Mutating a nanobody against an Amycolatopsis polyketide cyclase family protein

The target, a polyketide cyclase/dehydrase and lipid transport protein from an unclassified Amycolatopsis (possibly just one domain): MLAEAAGVVPRPPDEVFERLRGWLTAGGHPMRMDVDADRGFVAVQGGWWYRGEYRVTADPAGSRVEHRVVNAAEWGRWGVPLANRFFLGYREKVAAGFAGLLRELGGPE

The starting nanobody: QVQLQESGGGLVQAGDSLRLSCAASGRTSNINIMGWFRQAPGKEREFVAASSDGTLYADSVKGRFTISRNNAKNTVYLQMNSLKPEDTAVYYCVAEVLLDPLGGGLLWFYDYWGQGTQVTVSS

Computed backbone of the complex, before any changes:
């Protein structure tokens, strides 16, 4: 696991999950999508190692949203060390970007 | 989208040298890493070398292979010296791009692959 972030959004889980799926499906990106709606799970995966996972679960204050960045390479995991050099401060960047996503998920339509 | 075109493969004798090239075209401004993987018959694709701010090599090629990069041409090179029959493989170029779907720093990574170039090293 390369990075993780989590937060609470004051909206019901079904609503938050649909908004999250909408955001992840917008635009013309090449990422593969994996969805398990029954578990509130969605992931985007690149052509080699990158996998961004999102999970939405119930919380007393609305919904908990979790995000993980993992190395999903089936082979040739050696390229990740070079990516990590580029990623000085990556965990902080993921946290900041995820905070922005949470604002979108909890904001008005 | 990024297209990759490898060149420079061929048939050589053990001990010979080859130089591979890979040119990237298309939306190349967000390319973070360029590198090389190889796949020998009956084996999984394995990492060879990569270039970004620095270089990284598989242990099996250290000291024999050198990766270099011309950023102005979006081209990466692999100089392969002291070739062995075990180096026989299809060599694939890879380019990793950064995607920022929110515009605010939540980066996704996507890797584009070339079609490959055959390197055959006879004993």
């Amino acid at each position: 696991m390369l990075a993780e972030a989590a937060g609470v959004v004051p909206r019901p889980p079904d609503e938050v999950f649909e908004r999250l799926r909408g955001w992840l499906t917008a635009g013309g990106h090449p990422m593969r999508m994996d969805v398990d709606a029954d578990r509130g799970f969605v992931a985007v995966q690149g052509g080699w190692w990158y996998r961004g996972e999102y999970r939405v679960t119930a919380d007393p204050a609305g919904s908990r949203v979790e995000h993980r960045v993992v190395n999903a390479a089936e082979w040739g995991r050696w390229g990740v060390p070079l990516a990590n050099r580029f990623f000085l401060g990556y965990r902080e960047k993921v946290a900041a970007g995820f905070a922005g996503l949470l604002r979108e998920l909890g904001g008005p339509e | 989208q990024v297209q990759l075109q490898e060149s420079g493969g061929g048939l050589v004798q053990a001990g010979d040298s080859l130089r591979l090239s890979c040119a990237a075209s298309g939306r190349t401004s967000n390319i973070n890493i360029m590198g090389w993987f190889r796949q020998a018959p009956g084996k999984e694709r394995e990492f060879v070398a990569a270039s970004s701010d620095g270089t990284l090599y598989a242990d099996s090629v250290k000291g024999r292979f050198t990766i270099s990069r011309n950023n102005a041409k979006n081209t990466v090179y692999l100089q392969m010296n002291s070739l062995k029959p075990e180096d026989t493989a299809v060599y694939y170029c890879v380019a990793e791009v950064l995607l920022d779907p929110l515009g605010g720093g939540l980066l996704w990574f996507y890797d584009y692959w070339g079609q490959g170039t055959q390197v055959t090293v006879s004993s």

The site took in helical target residues such as Trp23, Tyr90, Lys93, Val94 and Phe98, the strand residues Tyr50 and His67, and loops spanning Gly27 to Met31, Gly46 to Trp49 and Trp78 to Phe87. The nanobody met this largely aromatic surface mainly through its long CDR3, with help from its other CDRs and framework. Numbering runs sequentially along each chain and follows no antibody scheme.

Every structure and binding outcome here was computed, not measured. Each round started from the best design so far, the incumbent, and was compared with it.

1. With Phe109Met, predicted binding weakened. This CDR3 phenylalanine had sat against the target's Trp49, Tyr50, Phe87 and Tyr90. Methionine reached all but Phe87, and the binder shifted, losing touch elsewhere with target Trp75, Leu82 and Gly97. A flexible chain probably fitted this aromatic cluster less well than a flat ring did. The starting design stayed the incumbent.

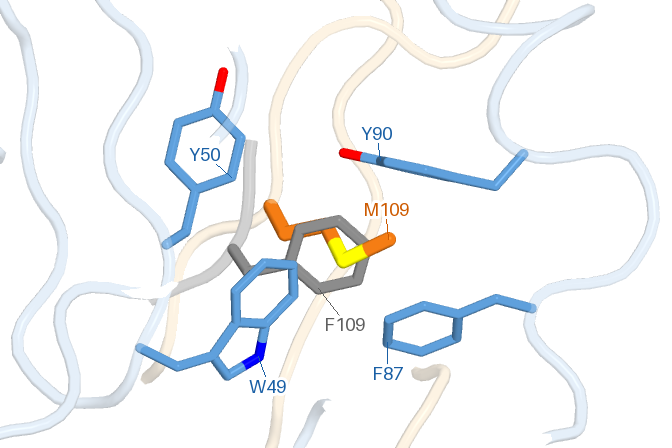
Phe109Met beside target Trp49, Tyr50, Phe87 and Tyr90, with the old side chain in gray, the new in orange and target residues in blue. These views use one predicted model apiece and draw its polar contacts as dashes; the text counts only contacts that most of the models share.

2. When Leu56Trp, Leu106Pro, Leu107Pro and Trp108Val were modeled together, the complex was stabilized. In CDR2, Trp56 extended the leucine's contact with target Leu82 to Pro81 and Arg85. In CDR3, Pro106 left target Trp23 and lay against His67, Gly97, Phe98 and Leu101. Pro107 gave up a backbone hydrogen bond to target Tyr50 and packed on Tyr90, Lys93 and Val94, while Val108 retained only Met31 and Tyr50 from the tryptophan's broad footprint. Adjacent prolines may have stiffened the loop in a shape that suited the helix, but the pose moved and no single mutation could be credited. All four were carried forward.

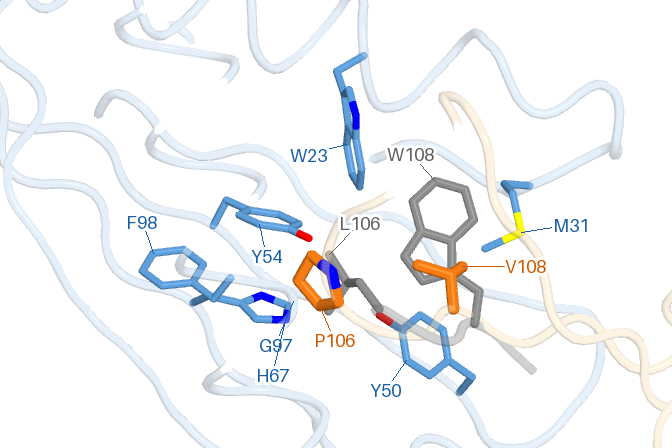
Leu106Pro and Trp108Val with target Trp23, Met31, Tyr50, Tyr54, His67, Gly97 and Phe98.

3. Consider Val94Phe, Leu102Phe, Phe109Thr and Asp111Ser, all in CDR3. Relative to the incumbent, predicted affinity was lowered. Phe102 found new contacts with target Trp23 and Ala26, but Phe94 lost the valine's hold on Trp78. Thr109 no longer reached target Phe86 or Tyr90, and Ser111 lacked the aspartate's hydrogen bond to Trp49. Shrinking residue 109 was a plausible cause given round 1, though it was not isolated. The set was dropped.

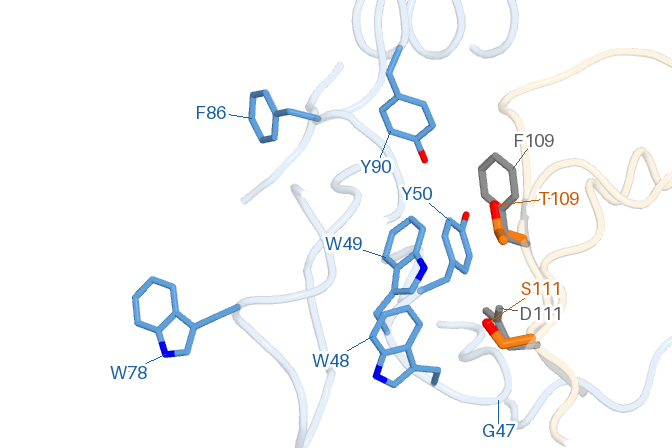
Phe109Thr and Asp111Ser with target Gly47, Trp48, Trp49, Tyr50, Trp78, Phe86 and Tyr90.

4. With Gly105Phe, Phe109Ile, Tyr110Gln and Tyr112Leu in CDR3, predicted binding weakened sharply. Gly105 had grazed target Trp23, Gly97, Phe98 and Leu101, whereas phenylalanine rested on Trp23 alone. Ile109 still contacted the aromatic cluster, but Gln110 lost target Gly46 and Gly47, and Leu112 lost the tyrosine's contacts with His29 and Pro30. The pose also shifted. Either the missing rings or the bulk at 105 could have been responsible, and none of the mutations was kept.

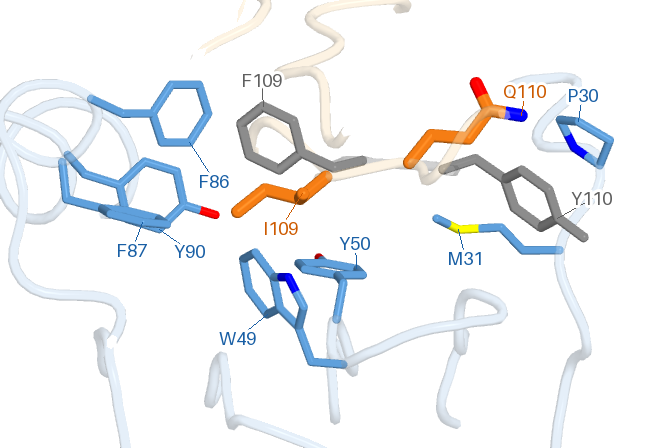
Phe109Ile and Tyr110Gln with target Pro30, Met31, Trp49, Tyr50, Phe86, Phe87 and Tyr90.

5. When Pro107Lys was modeled, the complex was severely destabilized. The proline had nestled against target Tyr90, Lys93 and Val94, and with lysine no reliable binding arrangement emerged. Lysine would free the backbone and bring a positive charge near the target's Lys93, either of which might have mattered. Proline stayed.

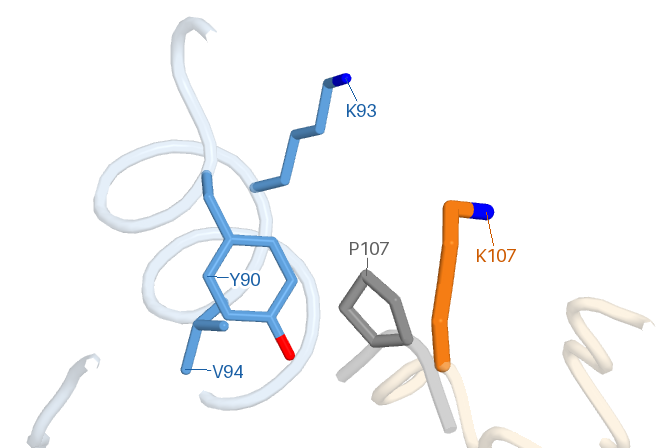
Pro107Lys with target Tyr90, Lys93 and Val94.

6. Consider Asp111His. Predicted affinity was neither appreciably raised nor lowered. Like aspartate, histidine packed on target Trp48 and hydrogen bonded to Trp49, and it added packing against Gly47 and Trp49. The negative charge therefore seemed dispensable, at least when another polar group preserved the bond. The incumbent kept its aspartate.

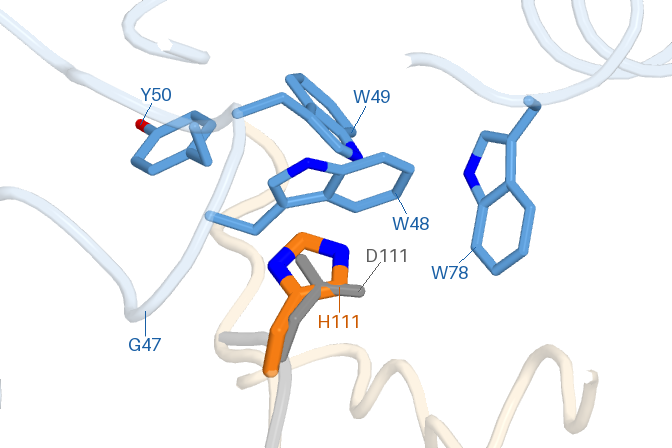
Asp111His with target Gly47, Trp48, Trp49, Tyr50 and Trp78.

7. With Asn32Tyr, Ser52Gly, Pro107Met and Asp111Ser, predicted binding fell steeply. The mutations at 32 in CDR1 and 52 in CDR2 removed faint contacts with target Phe86 and Leu82, respectively. Met107 formed a backbone hydrogen bond to target Tyr50, as the original leucine had, but lost Tyr90 and Val94. Ser111 only brushed target Gly47 and Trp48. Round 5 made the missing proline a suspect, although the other mutations could have contributed. All were discarded.

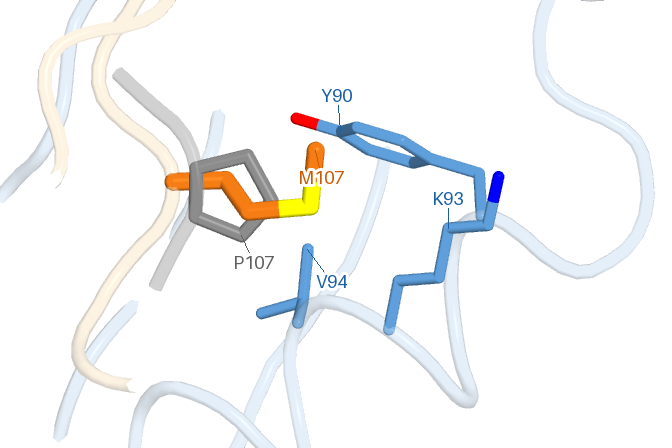
Pro107Met with target Tyr90, Lys93 and Val94.

8. When Ile33His was modeled, the complex was destabilized. This CDR1 isoleucine had packed against target Trp78 and Phe86, while histidine touched Ala83 instead. The binder's Val94 also came away from target Trp78, and its Trp56 from Pro81. A polar ring was probably a poorer partner for those aromatics than a branched hydrocarbon, and isoleucine remained.

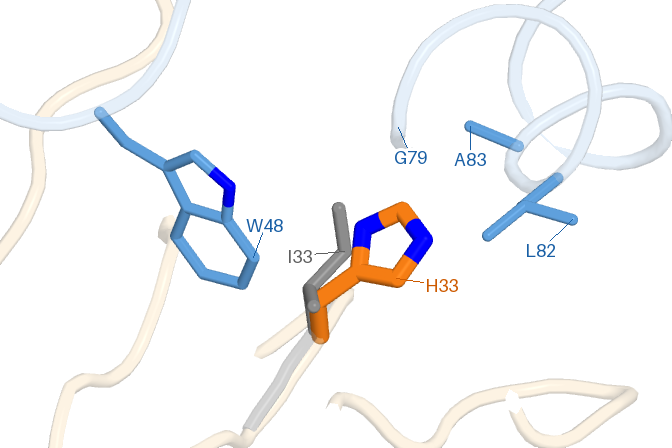
Ile33His, with the old binder laid onto the new pose, near target Trp48, Gly79, Leu82 and Ala83.

9. Consider Phe109Tyr. Predicted affinity dropped far below the incumbent's. Tyrosine touched the same target residues, Trp49, Tyr50, Phe86 and Tyr90, so its own contacts did not explain the loss. Elsewhere, the binder's Ile33 and Ala50 left target Trp78. The added hydroxyl may have been hard to accommodate in a snug, nonpolar spot, a reminder that a conservative mutation can be costly. Phenylalanine was retained.

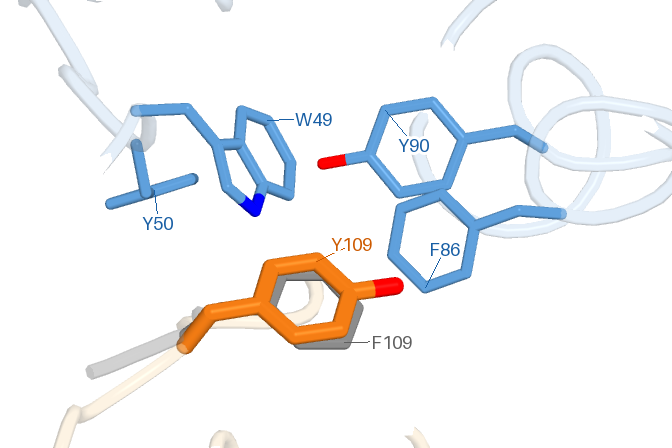
Phe109Tyr with target Trp49, Tyr50, Phe86 and Tyr90.

10. With Glu96Leu, predicted binding weakened. The glutamate, near the start of CDR3, had hydrogen bonded to target Trp49 and packed against it and Trp78. Leucine packed on target Trp48 and Trp49 but had no side-chain group able to make that bond, and the pose shifted. Even among tryptophans, this position appeared to need a polar group. The incumbent stood.

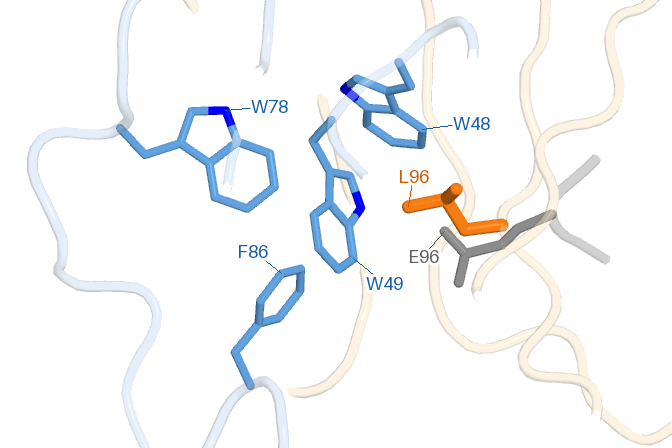
Glu96Leu with target Trp48, Trp49, Trp78 and Phe86.

11. When Tyr112Phe was modeled, the stability of the complex was essentially unaffected. Tyrosine had hydrogen bonded to target His29 and packed against it and Pro30, while phenylalanine only skimmed His29. The binder repositioned without a clear penalty, suggesting that this hydrogen bond contributed little or was compensated elsewhere. The mutation was not adopted.

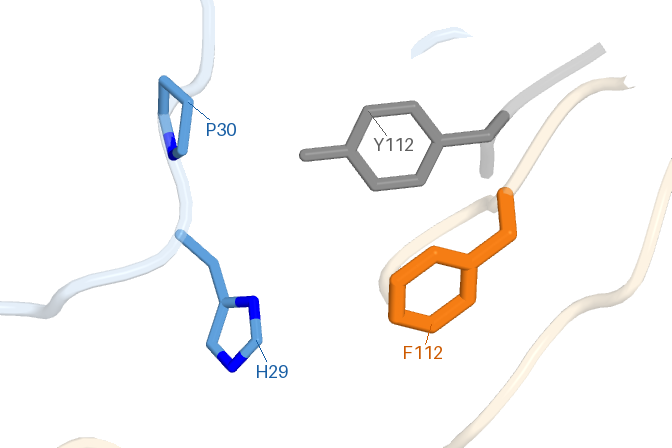
Tyr112Phe with target His29 and Pro30.

12. Consider Glu96Ser. Relative to the incumbent, predicted affinity was raised. Serine preserved the hydrogen bond to target Trp49 and packed on Trp48. As the pose shifted, the binder's Ile33 and Ala50 moved from target Trp78 to Trp48, and its Ser52 met Phe86. Those Trp48 contacts had also appeared with Glu96Leu, so they could not explain the gain alone. More likely, serine supplied the hydrogen bond with less bulk and no charge to bury. This became the new incumbent.

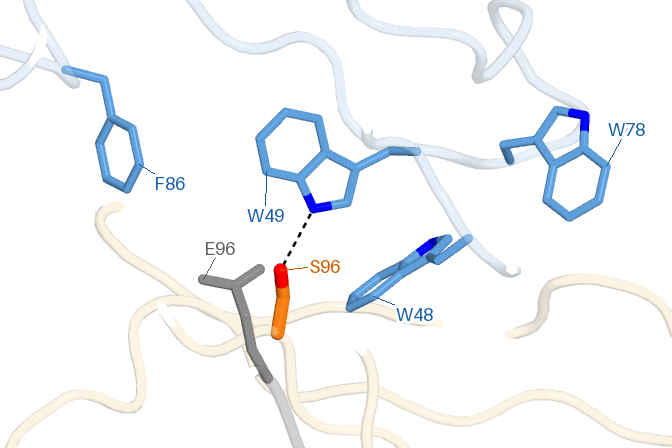
Glu96Ser with target Trp48, Trp49, Trp78 and Phe86.

13. With Gly35Phe, Val94Trp, Leu102Tyr and Gly105Leu, predicted binding deteriorated badly. Binder residues 35 and 94 had been next to target Trp48, Leu102 had lain along Gly27 and Gly28, and Gly105 had sat near Trp23 and the helix bearing Phe98. The mutant could not be placed on the target with confidence. Every mutation added bulk, so crowding was a reasonable guess, but its location was unclear. The set was rejected.

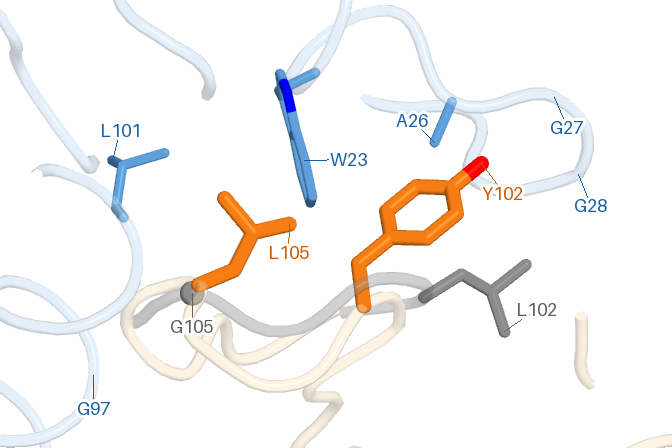
Gly105Leu and Leu102Tyr with target Trp23, Ala26, Gly27, Gly28, Gly97 and Leu101.

14. When Leu102Ser was modeled, the complex was about as stable as before. Leucine had packed on target Gly27 and Gly28, with a backbone-to-backbone hydrogen bond to Gly27, while serine made no lasting contact. Those interactions evidently counted for little in the prediction. Leucine was left in place.

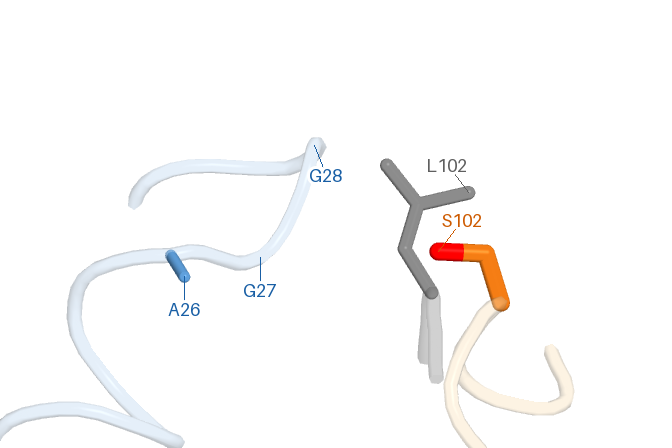
Leu102Ser with target Ala26, Gly27 and Gly28.

15. Consider Ile33Val, Leu98Ile, Gly103Met and Pro107Lys. Predicted affinity was lowered drastically. In the incumbent, Ile33 had touched target Trp48 and Trp49, Leu98 had rested on Tyr90, Gly103 had brushed Trp23, and Pro107 had packed on Lys93 and Val94. The mutant gave no dependable pose. Pro107Lys alone had done the same in round 5, so little could be learned about its companions. None was carried forward.

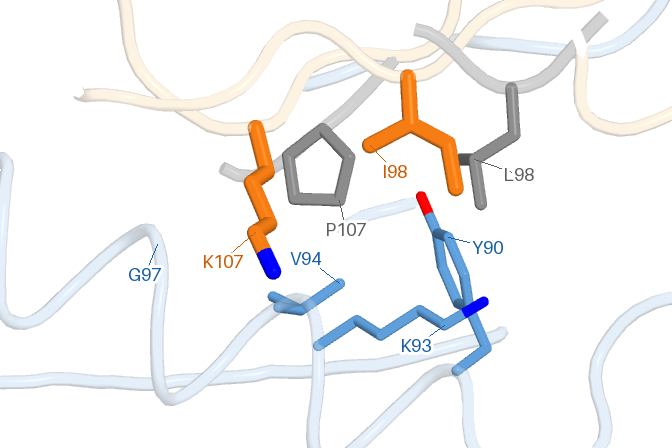
Pro107Lys and Leu98Ile with target Tyr90, Lys93, Val94 and Gly97.

16. With Ser29Phe, predicted binding held steady. Neither side chain at this CDR1 position made a persistent contact with the target, so the added ring apparently had nothing to pack against. Serine stayed.

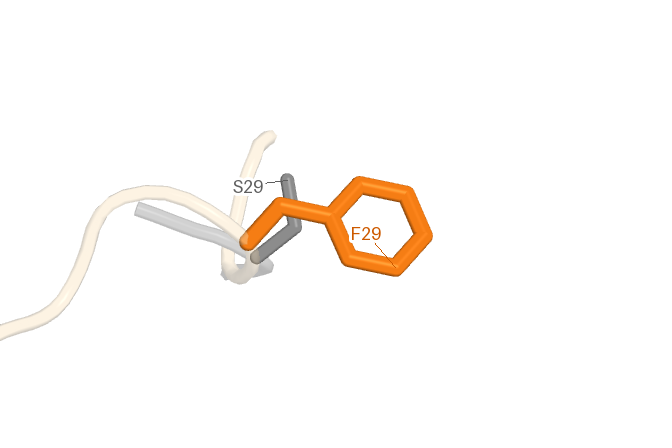
Ser29Phe, with no target residue close enough to be drawn.

The best design overall came from round 12 and carried Leu56Trp, Glu96Ser, Leu106Pro, Leu107Pro and Trp108Val. It had a confidently modeled interface and was predicted to bind far better than the start.

Its sequence: QVQLQESGGGLVQAGDSLRLSCAASGRTSNINIMGWFRQAPGKEREFVAASSDGTWYADSVKGRFTISRNNAKNTVYLQMNSLKPEDTAVYYCVASVLLDPLGGGPPVFYDYWGQGTQVTVSS

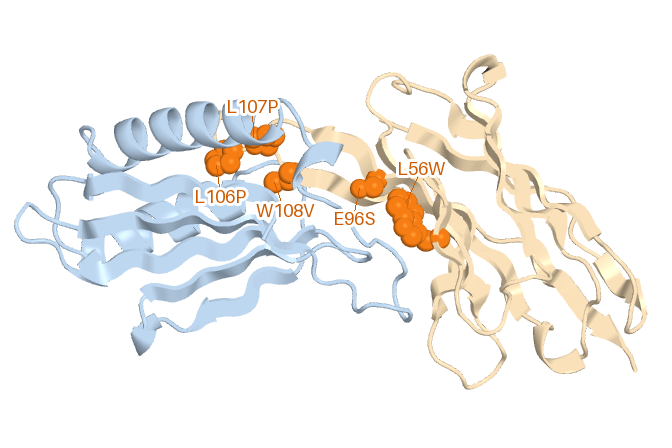
The whole final complex, with the target in pale blue, the binder in pale orange and side chains that differ from the start as orange spheres.

For this target, the predictions favored a CDR3 with phenylalanine at 109, set among the target's Trp49, Tyr50, Phe87 and Tyr90, and proline at 107, against the target's Lys93 and Val94. They favored a small, neutral hydrogen-bonding residue at binder position 96 to meet target Trp49, and nonpolar isoleucine at 33 beside the target's tryptophans. The binder's Trp56, Pro106 and Val108 belonged to the preferred design, but were supported only as part of a group.

There was more latitude at binder positions 29, 102, 111 and 112, where the single mutations tried made little predicted difference. The modeling argued against methionine or tyrosine at 109, lysine at 107, leucine at 96 and histidine at 33. It also gave reason for caution about enlarging the binder's glycines at 35, 103 and 105, though those were only ever changed alongside other residues.